Engineer: What surface of the target does the binder cover?

Analyst: The target is immunity protein 10 of a polymorphic toxin system from Saccharothrix. The binder covers a patch of strands, together with adjoining loops and helical segments, where nonpolar side chains lie among acidic ones. All structures and changes in binding here are computed, not measured.

Engineer: The target sequence is MVEVTARYFRFVEDEDDEVLEAGFAETEDGTGFVLLIQRSLYEPEEQEVRLGMDTYCLVSGGQSIYGGLRRAIRLDQGLDLTLSSEAAELLELPVDLQVRLDGQVAAAAEVLDALPRIVMWGREEERPELLGFDDGRSQDRPT

The starting design, a 63-residue minibinder, is MSHVRAQKIFLDFVEELQKSYTPEEIEKILEEYLEEVKNDPEMKEHYNMLKRLKDAVVPDLNQ

This is the structural model for those sequences.
């Protein structure tokens, strides 16, 4: 079981790049853990579809791969991710990754609230199982 | 610039080249472009991703 820490969060609807982006980073300057998850705001064109670019894109460490998120579990102060073996290998991340959310609660919530809009888009077979996103509550203990 | 946007621009460039060049010429042009990316302080962060994209695109060029 491998844990990383995210302290900086961003959700960006970038009209110039025509993308939606959810970002998690350990540091403000991008050293340490970074994970970006992006999707296009435009409809992918024929070549993009042939190359498998009709889904979200995972970005870490200067590498990117389309698809590869299999499961995301939203917890009170955490986000548990399961990656495909291919994505984990390329991005140099563990297949099962625990992200501890150690930053501003409102910023983290904004990114997590937007995550389904990014990853539940495009090819059906790349859409992850999402737990804890439907009711807006973390999967941690209730009162 | 996002990775998604950089890849879109790269593919638009490939599509434009296909109007005038053979697959062999395109591969050479793309290799030269990637050397420019590799040596550009603002673009070099995209080099590995674009190199992988070139490697996926070249077999797709009307073989």
């Amino acid at each position: 079981m491998v844990e990383v820490t995210a302290r900086y969060f961003r959700f960006v609807e970038d009209e110039d790049d025509e993308v939606l982006e959810a970002g998690f980073a350990e540091t403000e300057d991008g050293t340490g853990f970074v994970l970006l998850i992006q999707r296009s705001l435009y409809e992918p064109e024929e070549q993009e579809v042939r190359l498998g670019m009709d889904t979200y894109c995972l970005v870490s460490g200067g590498q990117s791969i389309y698809g590869g998120l299999r499961r995301a579990i939203r917890l009170d102060q955490g986000l548990d991710l399961t990656l495909s073996s291919e994505a984990a290998e390329l991005l140099e991340l563990p297949v099962d990754l625990q992200v501890r959310l150690d930053g501003q609660v409102a910023a983290a919530a904004e990114v997590l609230d937007a995550l389904p809009r990014i990853v539940m888009w495009g090819r059906e077979e790349e859409r992850p199982e999402l737990l804890g996103f439907d009711d807006g509550r973390s999967q941690d203990r209730p009162t | 610039m996002s990775h998604v946007r950089a890849q879109k621009i790269f593919l638009d460039f490939v599509e434009e080249l296909q109007k005038s060049y053979t697959p062999e010429e395109i591969e050479k042009i793309l290799e030269e472009y990637l050397e420019e990316v590799k040596n550009d302080p603002e673009m070099k962060e995209h080099y590995n991703m674009l190199k992988r994209l070139k490697d996926a695109v070249v077999p797709d060029l009307n073989q």

How do they meet?

Analyst: Mostly through the binder's first helix. Its H3 and V4 lie against the target's strands, R5 and K8 pair with target glutamates, Q7 meets target Y66, and L11 rests against target E48, L51 and M53. The third helix adds contacts through R52 and D60. This is our initial working design.

Engineer: Is R5N/K8V predicted to be harmful or helpful to the complex?

Analyst: Harmful, by a wide margin. In the first helix, R5 forms a salt bridge with target E18 and K8 forms one with target E45. Neither neutral replacement can do that, and V8 hardly reaches target Y42, where the lysine rested. Binder S2, V4 and L11 also lose contacts. Removing positive charge from an acidic surface is the likely cause, though the cost cannot be divided between the mutations.

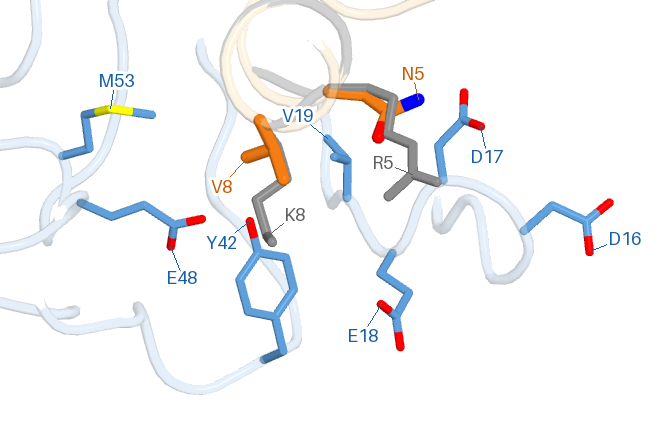
R5N/K8V near target D17, E18, Y42 and E48, with old side chains in gray, new ones in orange and target residues in blue. Throughout, dashed lines are the polar contacts of just the one model drawn; a bond that most other predictions lack is treated as absent in the text.

Engineer: Comment on whether N48P favours or disfavours predicted binding.

Analyst: It does neither. Binder N48, in the third helix, only grazes target G62 and Q63, and so does proline. Proline often disrupts a helix, but no penalty shows here. The working design is unchanged.

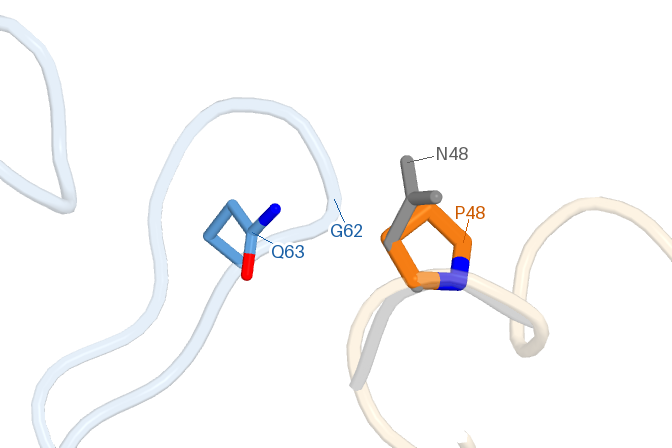
N48P beside target G62 and Q63.

Engineer: Does N48L/R52H compromise recognition of the target?

Analyst: No, predicted recognition is about the same. L48 settles against target Q63. Further along the third helix, H52 makes no lasting contact, whereas R52 hydrogen-bonds to the backbone of target S64 and leans on L90. Either the arginine contributes little or the leucine offsets its loss. Neither mutation is kept.

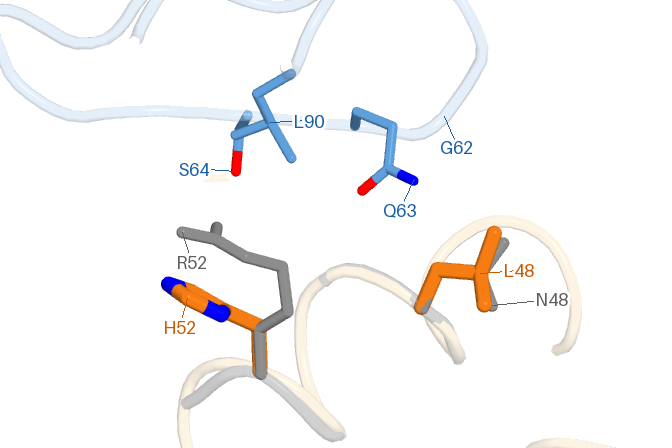
N48L/R52H with target G62, Q63, S64 and L90.

Engineer: Which direction does predicted binding move with M1L/K8E?

Analyst: Sharply downward. The binder's first residue, in a loop, just brushes target D17 in either form. E8 hydrogen-bonds to target Y42, but it gives up the salt bridge to target E45 and brings negative charge close to target E48. Binder R5 also loses its bridge to target E18. The charge reversal is the likelier culprit, although it is not tested alone.

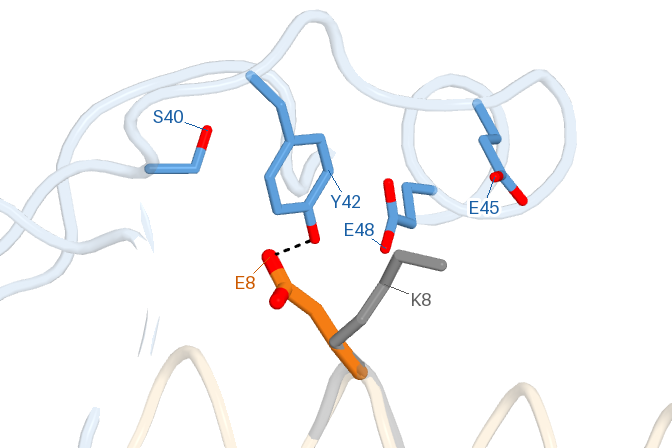
K8E among target S40, Y42, E45 and E48.

Engineer: How does the E15D variant compare with the working design in predicted affinity?

Analyst: It falls short. Binder E15, in the first helix, sits near the like charge of target E45. Aspartate keeps that mismatch, and binder L11 loses contact with target E48. Aspartate is also less suited to helices, but the cause of the drop is uncertain.

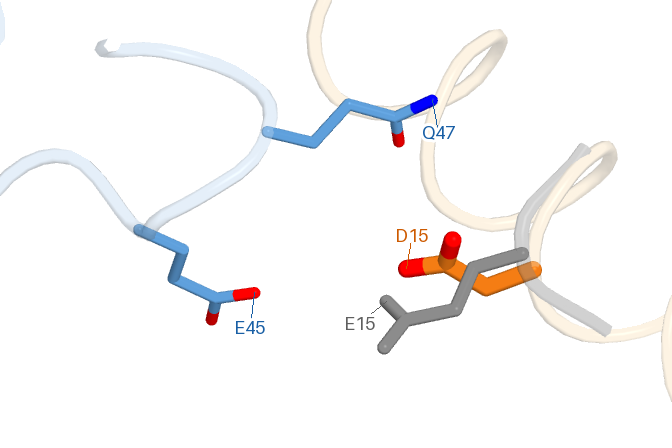
E15D near target E45 and Q47.

Engineer: Rate E15Y: helps, hurts, or neutral?

Analyst: Neutral, by prediction. Tyrosine removes the negative charge near target E45 but only skims target Q47. Relieving that repulsion is apparently not enough for a gain, and E15 stays.

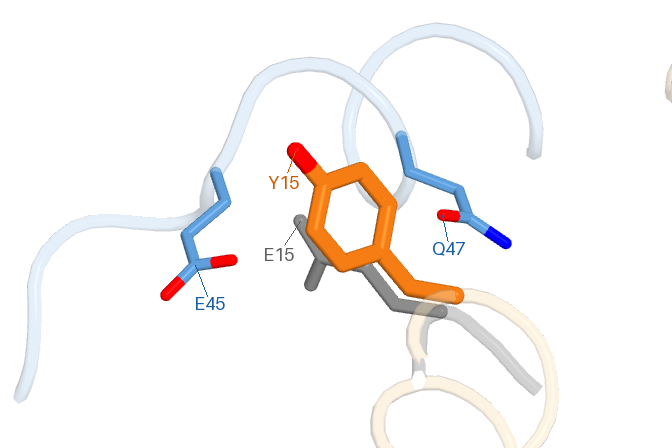
E15Y near target E45 and Q47.

Engineer: Is E45Q, at the binder's own position 45, harmful or helpful?

Analyst: It is predicted to be very harmful. This third-helix residue has only marginal contact with target G62, before and after. The visible damage is at binder H3, which loses its hydrogen bonds to target Q38 and S64 and its contact with G62. The glutamate may help position the histidine, but its own target contacts do not explain the loss.

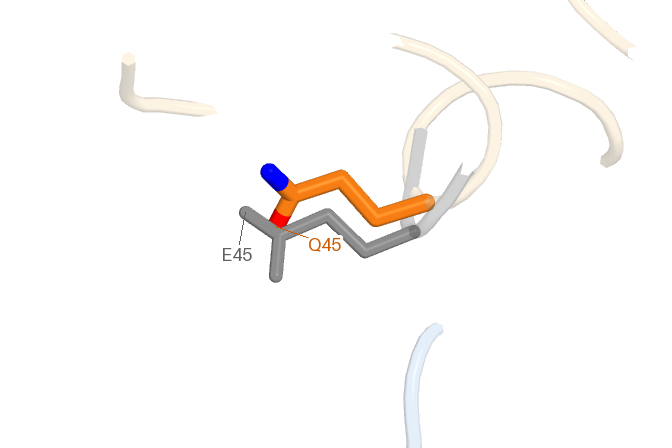
The binder's E45Q, with no target residue close enough to be drawn.

Engineer: Does M49Q/A56G favour or disfavour binding?

Analyst: It disfavours predicted binding, although the third helix gains contacts. M49 only grazes target G62 and S64, while Q49 hydrogen-bonds to the G62 backbone and lies against Q63 and S64. Binder Q7 gains a hydrogen bond to target S64, but H3 leaves target G62. Position 56 stays at the fringe of target L51. Glycine may loosen the helix, or glutamine may crowd H3; this pair cannot tell us which.

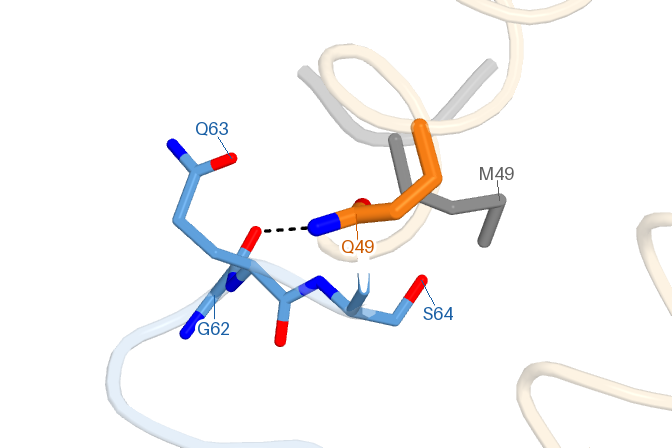
M49Q with target G62, Q63 and S64.

Engineer: Does H3N/A56W compromise recognition?

Analyst: Yes, predicted recognition is compromised. Binder H3 fits against target V59, G62 and S64, hydrogen-bonds to S64, and bonds through the backbone to Q38. The smaller N3 retains only the V59 contact. W56, for all its bulk, scarcely reaches target L51. Losing the ring at position 3 is a plausible cause, though the tryptophan may share the blame.

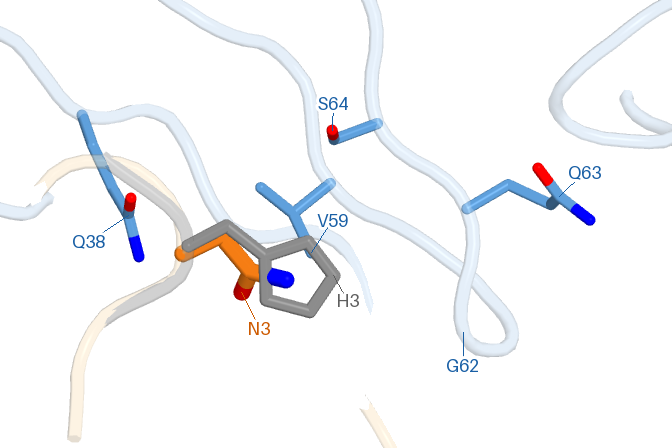
H3N with target Q38, V59, G62, Q63 and S64.

Engineer: Which way does predicted binding move with Q7I?

Analyst: Far downward. Binder Q7, in the first helix, lies against target Y66 and hydrogen-bonds to it. With isoleucine, the binder has no reliable modelled placement, so there are no new contacts to describe. The site may need a flexible polar side chain, which the branched, nonpolar isoleucine cannot supply.

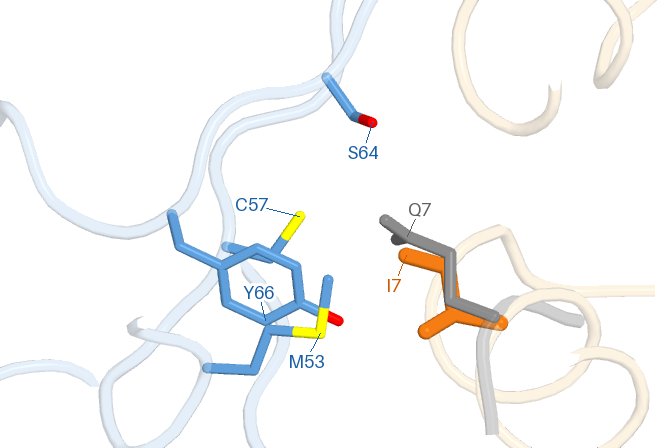
Q7I with target M53, C57, S64 and Y66.

Engineer: How does M49A compare with the working design in affinity?

Analyst: It is predicted to outperform it. Alanine makes only faint contact with target S64, so the changes of interest are nearby. Binder N48 now rests against target Q63, and Q7 moves its hydrogen bond from target Y66 to S64. A small side chain may let the binder seat itself better. The Q7 bond to S64 also appears with M49Q/A56G, so it is no guarantee of a gain. The M49A variant becomes the working design.

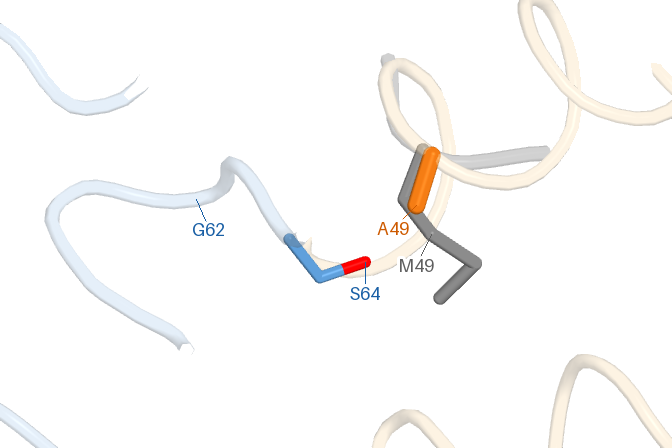
M49A beside target G62 and S64.

Engineer: Rate V4L/D60S: helps, hurts, or neutral?

Analyst: It hurts badly in the prediction. Binder V4 nestles among target V19, Q38, S40, C57 and Y66. The longer leucine leaves C57 and Y66 for R39 and Y42, and binder H3 loses its backbone bond to target Q38. In the third helix, S60 gives up the salt bridge that D60 makes with target R50. A poor fit in a valine-sized pocket and the lost charge pair could both contribute.

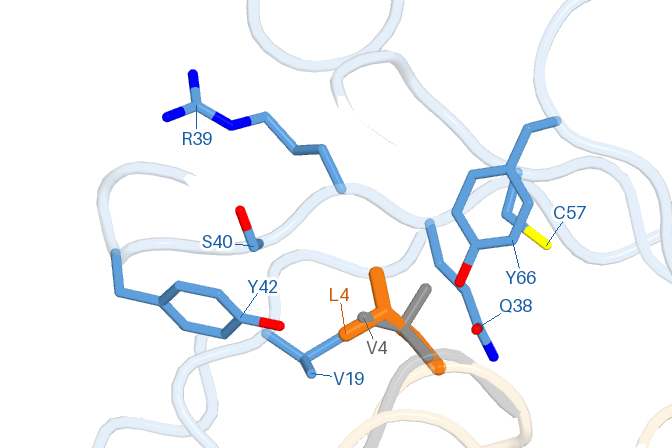
V4L among target V19, Q38, R39, S40, Y42, C57 and Y66.

Engineer: Is R5I/K8Q harmful or helpful?

Analyst: Strongly harmful, as modelled. In the working design, K8 bridges to both target E45 and E48, and R5 bridges to E18. All these pairings disappear. I5 picks up target V19 and Q8 hydrogen-bonds to target Y42, while binder V4 loses V19 and Y66, and S2 loses its backbone bond to target D17. As with R5N/K8V, neutral side chains seem unable to stand in for these charges.

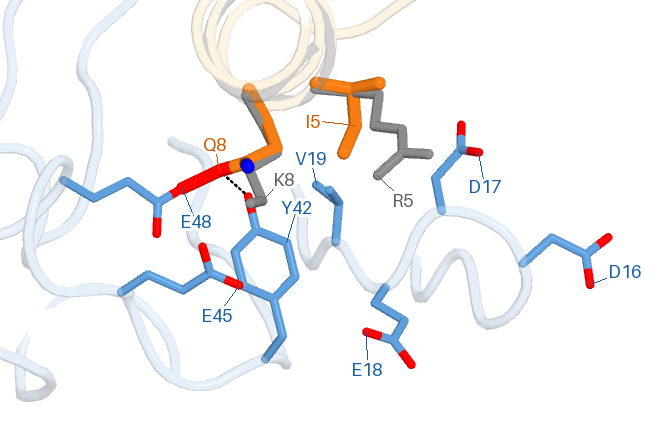
R5I/K8Q near target D17, E18, V19, Y42, E45 and E48.

Engineer: With A49 in place, does E15D favour or disfavour binding?

Analyst: It is predicted to do neither. This time D15 is clear of target E45 and just skims Q47. Binder L11 again loses target E48, so that loss alone probably does not explain the earlier drop. The same mutation can fare differently in a different background. It is not carried forward.

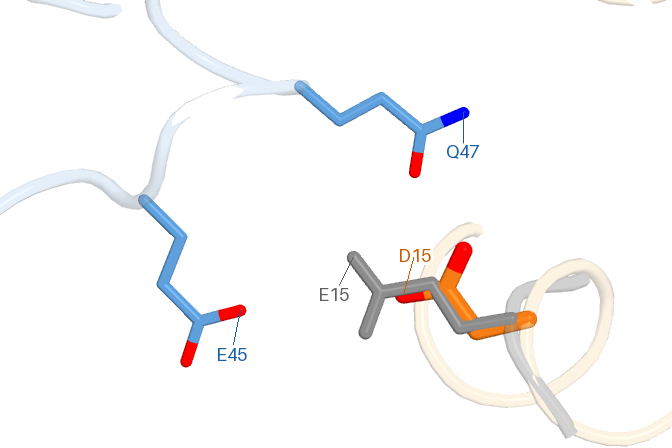
E15D in the M49A background, near target E45 and Q47.

Engineer: Does H3Y/E15K compromise recognition?

Analyst: No, predicted recognition improves. Y3 preserves the histidine's contacts with target V59, G62 and S64, and the backbone bond to Q38. K15 turns repulsion from target E45 into a salt bridge. Binder L53 also gains contact with target M53, and D60 gains a hydrogen bond to target Q47. The new charge pair is an appealing explanation, but neither mutation is tested alone. Both join the working design.

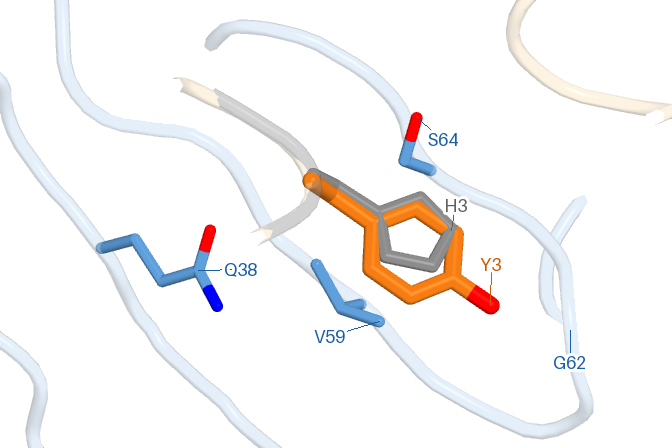
H3Y with target Q38, V59, G62 and S64.

Engineer: Which direction does binding move with N48K?

Analyst: Nowhere; the prediction stays flat. Lysine lies against target Q63 just as asparagine does, and finds no salt bridge. Added positive charge seems to offer little without an acidic partner, so N48 stays.

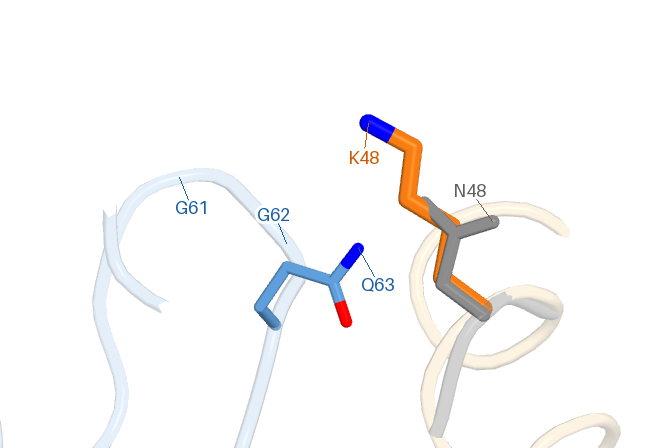
N48K beside target G61, G62 and Q63.

Engineer: Which design is best overall?

Analyst: The one carrying H3Y/E15K/M49A. It is predicted to bind better than the starting design, and its interface is modelled with confidence.

Its sequence is MSYVRAQKIFLDFVKELQKSYTPEEIEKILEEYLEEVKNDPEMKEHYNALKRLKDAVVPDLNQ

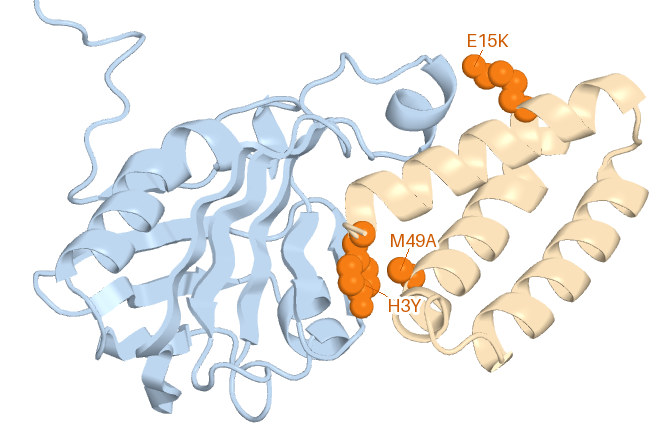
The whole final complex, with the target in pale blue, the binder in pale orange and side chains that differ from the start as orange spheres.

Engineer: What does this target want from a binder?

Analyst: The predictions favour a first helix that fits closely against the strands and offers positive charge to the surrounding acids. That means a ring at binder position 3 over target V59, G62 and S64, a compact valine at 4, and a polar glutamine at 7 beside target S64 and Y66. R5 pairs with target E18, K8 with E45 and E48, and K15 with E45. L11 covers target L51 and M53, though it is never varied.

In the third helix, they favour a small alanine at 49 and keeping the binder's E45 and the D60 that meets target R50. Position 48 tolerates quite different side chains. The evidence for positions 3, 4, 5, 8 and 60, and for K15, comes from paired mutations, so it is less certain. The changes to avoid are stripping or reversing the positive charges at 5 and 8, shrinking position 3, enlarging position 4, and placing isoleucine at 7.